Binder variants against a GCN5-related N-acetyltransferase from Hyphomicrobiales

Target sequence: MWTGKGDQSVKTADGFSISDLRARPGFVGDVADRVWNAWWRSKGVPLEYITGRVQENLVSTGIPLAIVAHHGDRFLGTASLITSDMDERPQYSPWVAAVWVEPECRGEGVGSALVAAAAQAAIGQGIEIVYLCASPANSPFYERMGWRRVETGVGNLNIFSLPSTNGSAGR

Starting minibinder: GAEEFEKEIYAFEKELRDIFMNSGSEEEVKEKLRKLLKKLEEFEKDFKEYEGKLTPESLASGKVFVIAYKAERDMKFVRKQAQ

Structure prediction before any mutation:
């Protein structure tokens, strides 16, 4: 599926694609399952609640949105663009969040491709700066991608930003 | 206006998440969900009245549609979980 404005599916030399979840709604279950297991199951939040939140991406025309990395119908990973990922920092918006890559696919560029595609989706909407938070262990990954640290140690996470001025059109 | 309804539905969704994260028992969750459902029902009543005063062009706006979608989804979910 194609949107007509600034939205781009990314294909790599390994042959996986990145698509907007709206174009591939068959992946809703995979996204919900992985997000739930990674961040919400241990907190007592039901899978059905998370599935409903993922389904919201199918009806929104901007933010929130979710993207998926895939080979045909095989799910490889996901990332989301959301308004807020940290209640303690409402001044930062929007965020790349919920980045997940299947364990067997890690170390192959899927995660960096998802993060880049989510950030590019924000840039395509005219957003000047995008945020994410990461553990100290994951921070070097984002720094190598060009994300800049803006805060350290907020709830045991570090906050990063990526300004769109280095390649953005339409400001 | 629609902005105030948008803020209210976001607040309800935060409360809904917090009920699951911060409650100690299934019975406590259900009690809180029944109280939240009453608040959501009042919200939907007020929102439907607001919708009824809008022109077709205003109803087609994405913001009004998303608010309506969220309210219907959340009420359905809360009713099911409070059983």
């Amino acid at each position: 599926m194609w949107t007509g404005k600034g939205d781009q599916s990314v294909k790599t030399a390994d042959g996986f694609s990145i698509s907007d979840l709206r174009a591939r709604p068959g992946f809703v279950g995979d996204v919900a399952d992985r997000v739930w297991n990674a961040w919400w199951r241990s907190k007592g939040v039901p899978l059905e609640y998370i599935t409903g939140r993922v389904q919201e991406n199918l009806v929104s025309t901007g933010i929130p949105l979710a993207i998926v990395a895939h080979h045909g119908d095989r799910f490889l990973g996901t990332a989301s663009l959301i308004t807020s990922d940290m209640d303690e920092r409402p001044q930062y918006s929007p965020w790349v969040a919920a980045v997940w890559v299947e364990p067997e696919c890690r170390g192959e560029g899927v995660g960096s491709a998802l993060v880049a595609a989510a950030a590019q989706a924000a840039i395509g909407q005219g957003i000047e700066i995008v945020y994410l938070c990461a553990s100290p262990a994951n921070s070097p990954f984002y720094e190598r991608m060009g994300w800049r640290r803006v805060e350290t140690g907020v709830g045991n996470l570090n906050i990063f930003s990526l300004p769109s001025t280095n390649g953005s059109a339409g400001r | 206006g629609a902005e105030e309804f948008e803020k209210e539905i976001y607040a309800f969704e935060k409360e809904l998440r917090d009920i699951f994260m911060n409650s100690g028992s299934e019975e406590e969750v259900k009690e809180k969900l029944r109280k939240l459902l009453k608040k959501l029902e009042e919200f939907e009543k007020d929102f439907k009245e607001y919708e009824g005063k809008l022109t077709p062009e205003s109803l087609a706006s994405g913001k009004v549609f998303v608010i309506a979608y969220k309210a219907e989804r959340d009420m359905k979910f809360v009713r099911k979980q409070a059983q």

All structures here, and the effect of each replacement on binding, are predicted by computer rather than measured.

1. Q: Binder R17 rests on target W40 and Y49, near the like-charged R53, and binder K80 forms a salt bridge with target E48. Is R to Y at position 17, with K to E at position 80, bad news for binding? A: Yes, predicted binding suffers greatly, and the start remains the current lead. No reliable bound arrangement emerges. Placing an acid opposite E48 may contribute.

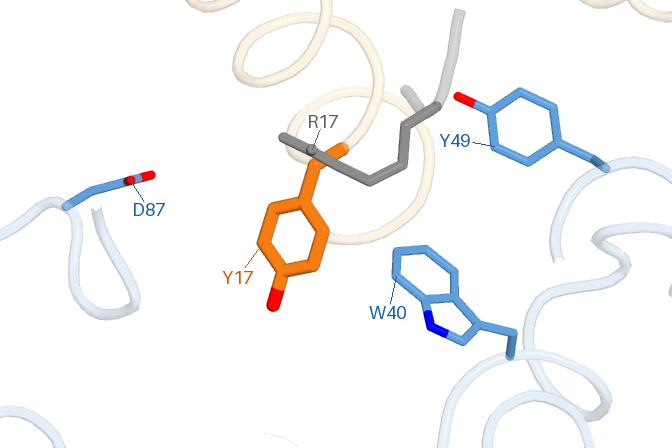
R to Y at position 17 near target W40, Y49 and D87, with the old side chain gray, the new orange and target residues blue. Dashes in these pictures mark polar contacts in a single prediction; the text goes by what most predictions agree on, which may be fewer bonds.

2. Q: Binder M21 lies against target K43 and V45, while binder Q81 grazes target P46 and E48. Is M to Q at position 21, with Q to D at position 81, favourable or unfavourable? A: Strongly unfavourable in the prediction, which cannot place this variant with confidence. Glutamine may cover V45 poorly, and aspartate may repel E48.

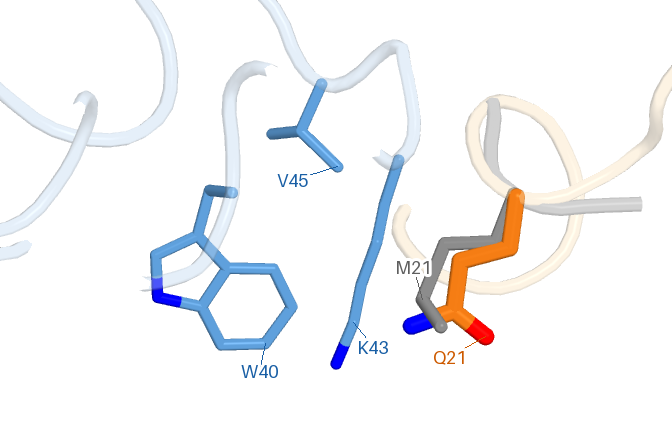
M to Q at position 21, overlaid on the earlier pose, with target W40, K43 and V45.

3. Q: Binder R17 touches target W40 and Y49, and binder F65 touches target V59. Does R to E at position 17, with F to P at position 65, raise, lower or preserve binding? A: It sharply lowers predicted binding, leaving the contacts uncertain. Proline probably disrupts the binder's fourth helix, and glutamate may suit the aromatic patch poorly.

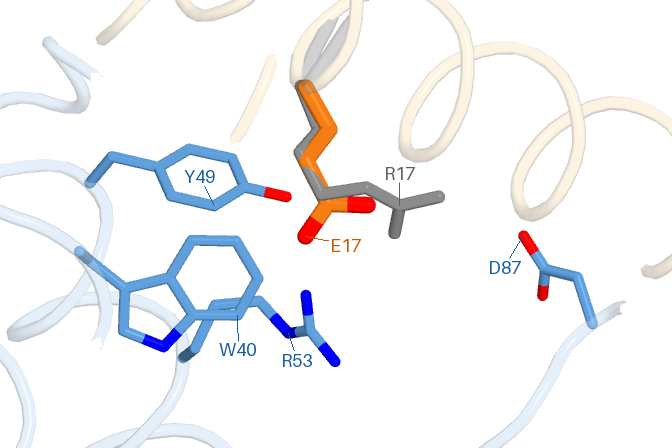
R to E at position 17, overlaid on the earlier pose, with target W40, Y49 and R53.

4. Q: Binder E13 sits near the like-charged target E56. Binder R73 forms a salt bridge with E56 and a hydrogen bond to target G52's backbone. Does E to I at position 13, with R to N at position 73, help, hurt or do neither? A: It is predicted to hurt badly. No dependable complex results, perhaps because asparagine is too short to replace arginine's contacts.

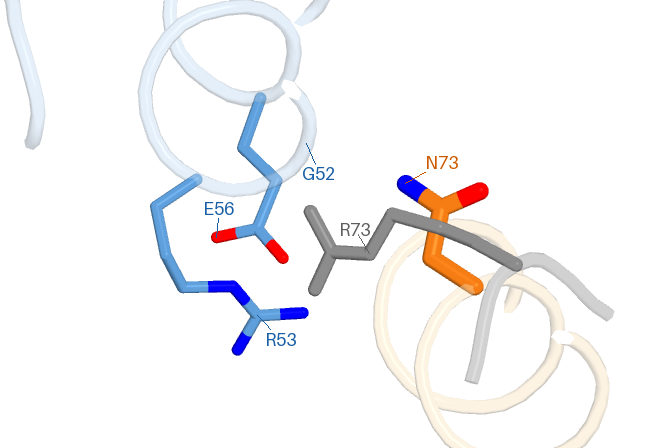
R to N at position 73, with target G52, R53 and E56.

5. Q: Binder I16's starting counterpart, leucine, rests on target Y49, and binder R17 on target W40 and Y49. Is L to I at position 16, with R to L at position 17, bad news? A: No, good news: predicted binding rises greatly, making this the current lead. I16 still meets Y49, while L17 covers target W40, V45 and Y49. Leucine plausibly suits this hydrophobic patch and removes repulsion from target R53, though neither replacement is tested alone.

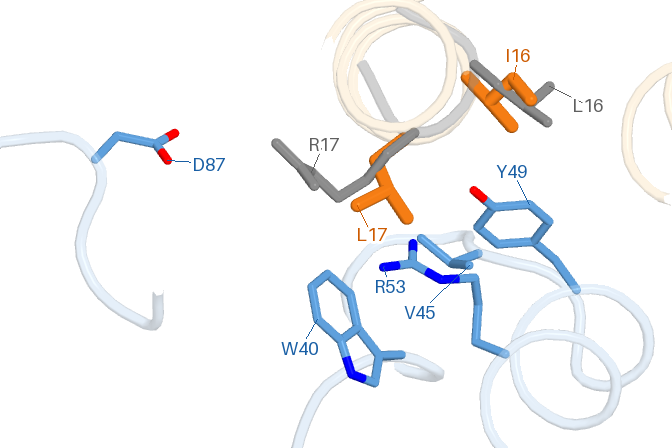
L to I at position 16 and R to L at position 17, with target W40, V45 and Y49.

6. Q: Binder K80 pairs its charge with target E48. Is K to H at position 80 favourable or unfavourable? A: Neither; predicted binding looks about the same, and the current lead keeps lysine. Binder H80 and Q81 both hydrogen-bond to E48, which may offset the lost salt bridge.

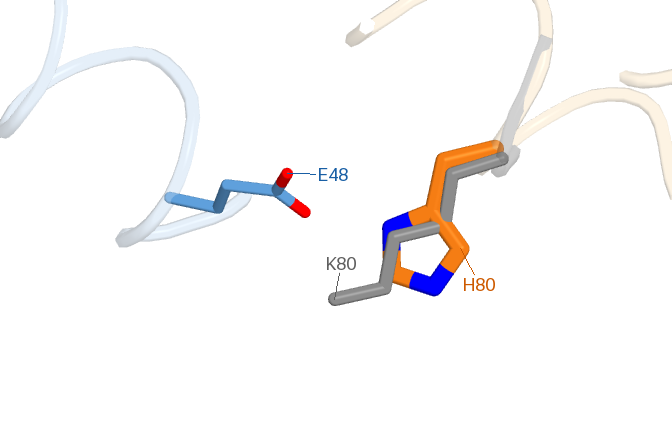
K to H at position 80, with target E48.

7. Q: Binder G62, in the fourth helix, makes no consistent contact with the target. Does G to N at position 62 raise, lower or preserve binding? A: It raises predicted binding and joins the current lead. N62 nestles against target S60 and T61, hydrogen-bonding to T61's side chain and the backbone of target V59 and T61. Its amide apparently grips a loop that glycine cannot reach.

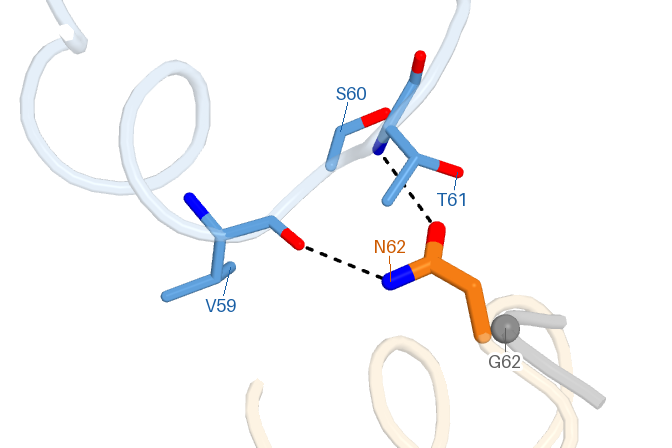
G to N at position 62, with target V59, S60 and T61.

8. Q: Binder N62 engages target V59, S60 and T61. How does N to S at position 62 rate: helpful, harmful or neutral? A: Harmful to modelled binding, so asparagine stays. Serine retains only a hydrogen bond to T61, suggesting that the amide's reach and extra bonding groups matter more than polarity alone.

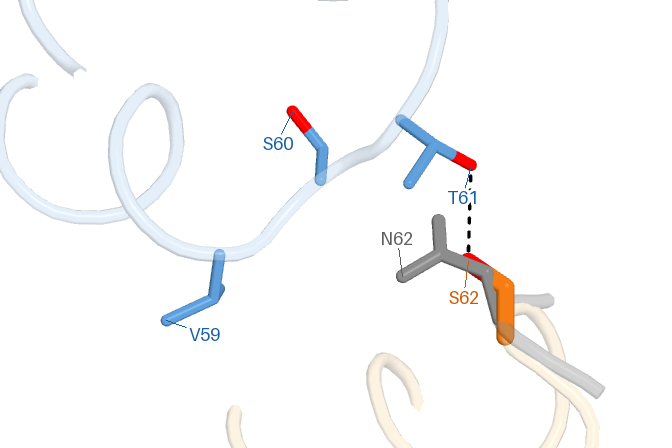
N to S at position 62, with target V59, S60 and T61.

9. Q: Binder F77 lies across target P46, E48 and Y49. Is F to S at position 77 bad news? A: Yes, predicted binding suffers severely, and the binder's placement becomes uncertain. The ring probably supplies a broad hydrophobic anchor that small, polar serine cannot.

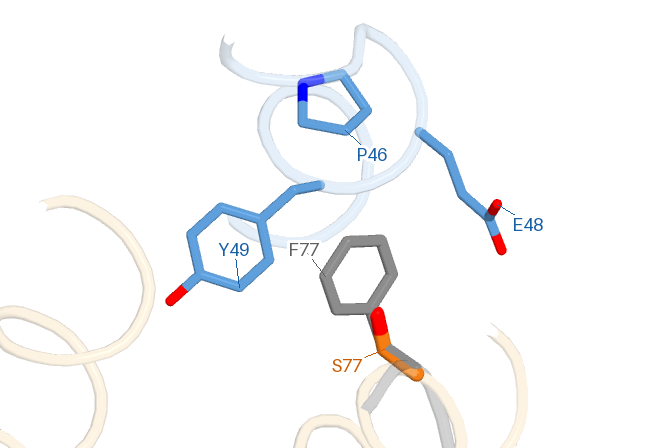
F to S at position 77, overlaid on the earlier pose, with target P46, E48 and Y49.

10. Q: Binder E13 now forms a salt bridge with target R53, and binder F20 covers target V45 and P46. Is E to L at position 13, with F to Y at position 20, favourable or unfavourable? A: Very unfavourable, as computed. L13 touches target Y49 and R53, and Y20 adds target G44. Losing the salt bridge or accommodating a hydroxyl may outweigh the added contact.

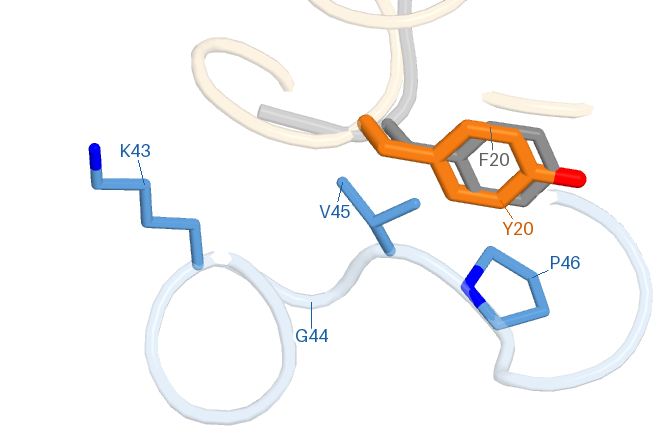
F to Y at position 20, with target G44, V45 and P46.

11. Q: Binder F20 meets target V45 and P46, and binder Y69 meets target E56 and V59. Does F to R at position 20, with Y to M at position 69, raise, lower or preserve binding? A: It greatly lowers expected binding, with no trustworthy pose. Losing both rings while bringing a charge to a nonpolar spot may be responsible.

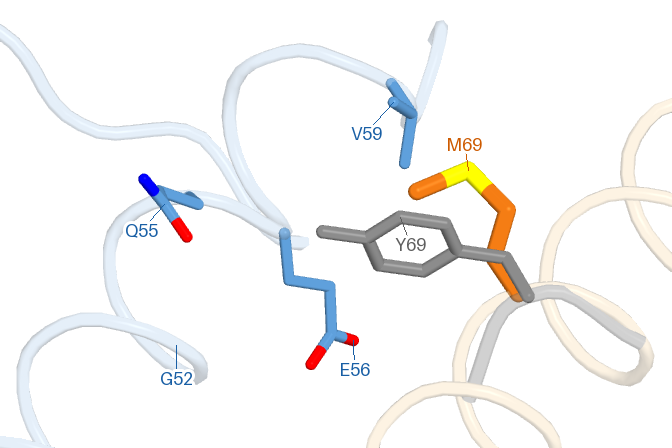
Y to M at position 69, overlaid on the earlier pose, with target Q55, E56 and V59.

12. Q: Binder Y10 brushes target S84 and D87, while binder F20 sits on target V45 and P46. Does Y to Q at position 10, with F to W at position 20, help, hurt or do neither? A: It hurts predicted binding. Q10 grazes target T83, W20 adds target G44, and binder K14 settles against target D87. These contacts do not explain the decline.

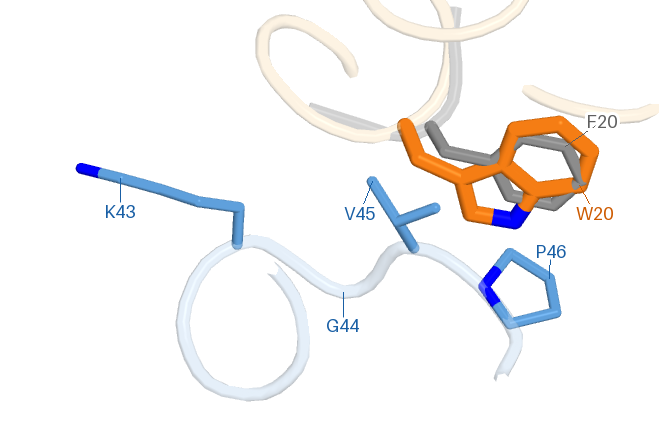
F to W at position 20, with target G44, V45 and P46.

13. Q: Binder Y69 leans on target E56 and V59, and binder K70 forms a salt bridge with E56. Is Y to V at position 69, with K to H at position 70, bad news? A: Yes, modelled binding suffers. V69 reaches only V59, H70 hydrogen-bonds to E56, and binder N62 rearranges its loop contacts. A looser hold on E56 is a plausible cause.

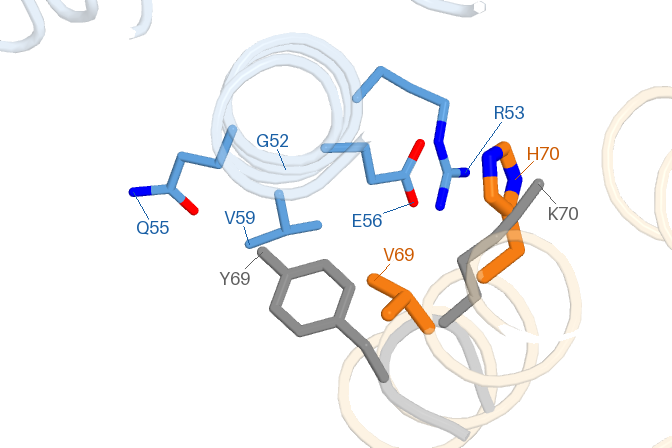
Y to V at position 69 and K to H at position 70, with target E56 and V59.

14. Q: Binder F65 touches target V59. Binder R73 bonds to target G52 and E56 but lies against the positive target R53. Is F to V at position 65, with R to F at position 73, favourable or unfavourable? A: Favourable in the prediction, and both enter the current lead. V65 only skims V59, while F73 rests on target Y49 and G52. Binder E13 gains a backbone hydrogen bond to Y49, and binder N62 shifts its bonds. The ring may exploit the flat surface over glycine while relieving repulsion, but the replacements' effects cannot be separated.

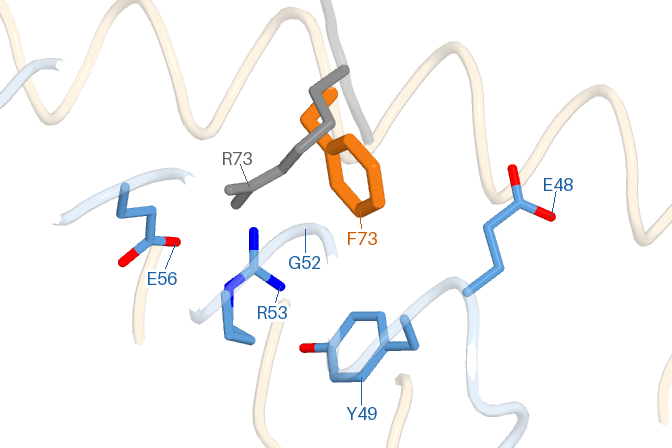
R to F at position 73, with target Y49, G52, R53 and E56.

15. Q: Binder K14 forms a salt bridge with target D87, and binder I16 touches target Y49. Does K to H at position 14, with I to F at position 16, raise, lower or preserve binding? A: It lowers computed binding. H14 hydrogen-bonds to D87 and F16 still meets Y49, but binder E13 loses its bond to Y49 and binder F20 leaves target V45. Lost charge pairing or added bulk could be the cause.

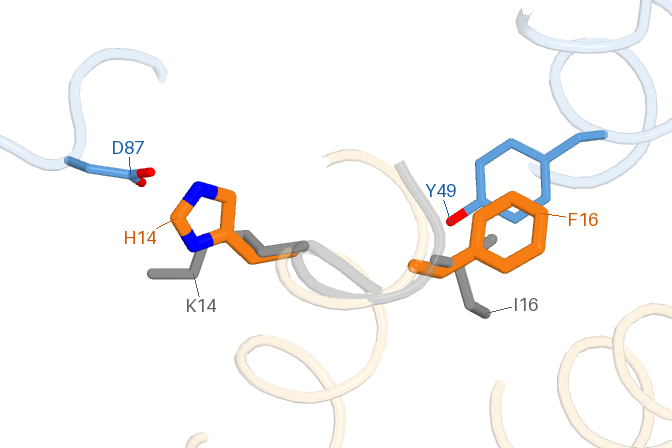
K to H at position 14 and I to F at position 16, with target Y49 and D87.

16. Q: Binder F73 covers target Y49 and G52. How does F to Y at position 73 rate: helpful, harmful or neutral? A: About neutral for predicted binding, so phenylalanine stays. Y73 hydrogen-bonds to the backbone of target E48 and G52 but gives up Y49, apparently an even trade.

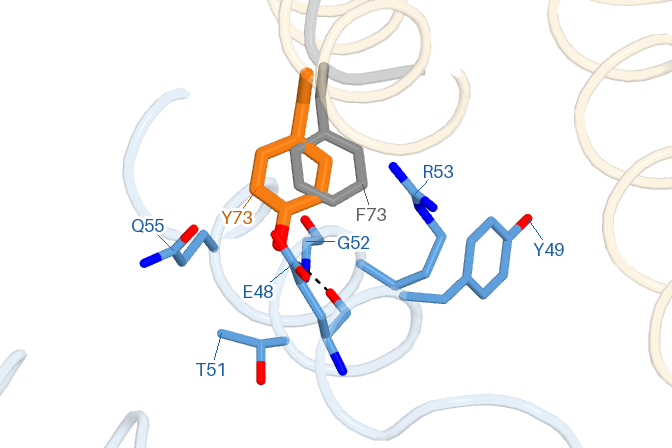
F to Y at position 73, with target E48, Y49 and G52.

The best design overall is variant 14, which carries I16, L17, N62, V65 and F73 and is predicted to bind far better than the start: GAEEFEKEIYAFEKEILDIFMNSGSEEEVKEKLRKLLKKLEEFEKDFKEYEGKLTPESLASNKVVVIAYKAEFDMKFVRKQAQ

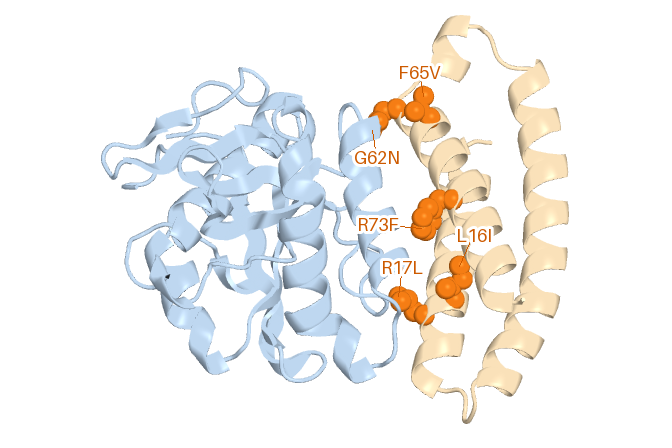
The final complex, with the target pale blue, the binder pale orange and side chains that differ from the start as orange spheres.

The predictions favor hydrophobic cover over target W40, V45, P46 and Y49, supplied by aliphatic binder residues at positions 16 and 17 and phenylalanines at 20 and 77. They also favor an aromatic ring at binder position 73 over target G52, and asparagine at 62 against the loop around target T61. Around these, binder M21 meets target K43 and binder Y69 lies along the target helix, while binder E13, K14, K70 and K80 pair with target R53, D87, E56 and E48, respectively.

The clearest thing to avoid is serine at binder position 62 or 77. Less certainly, because they come in pairs, the replacements argue against larger or charged residues at 20, proline at 65, smaller residues at 69, acids facing target E48, and giving up the charges at 13, 14 and 70.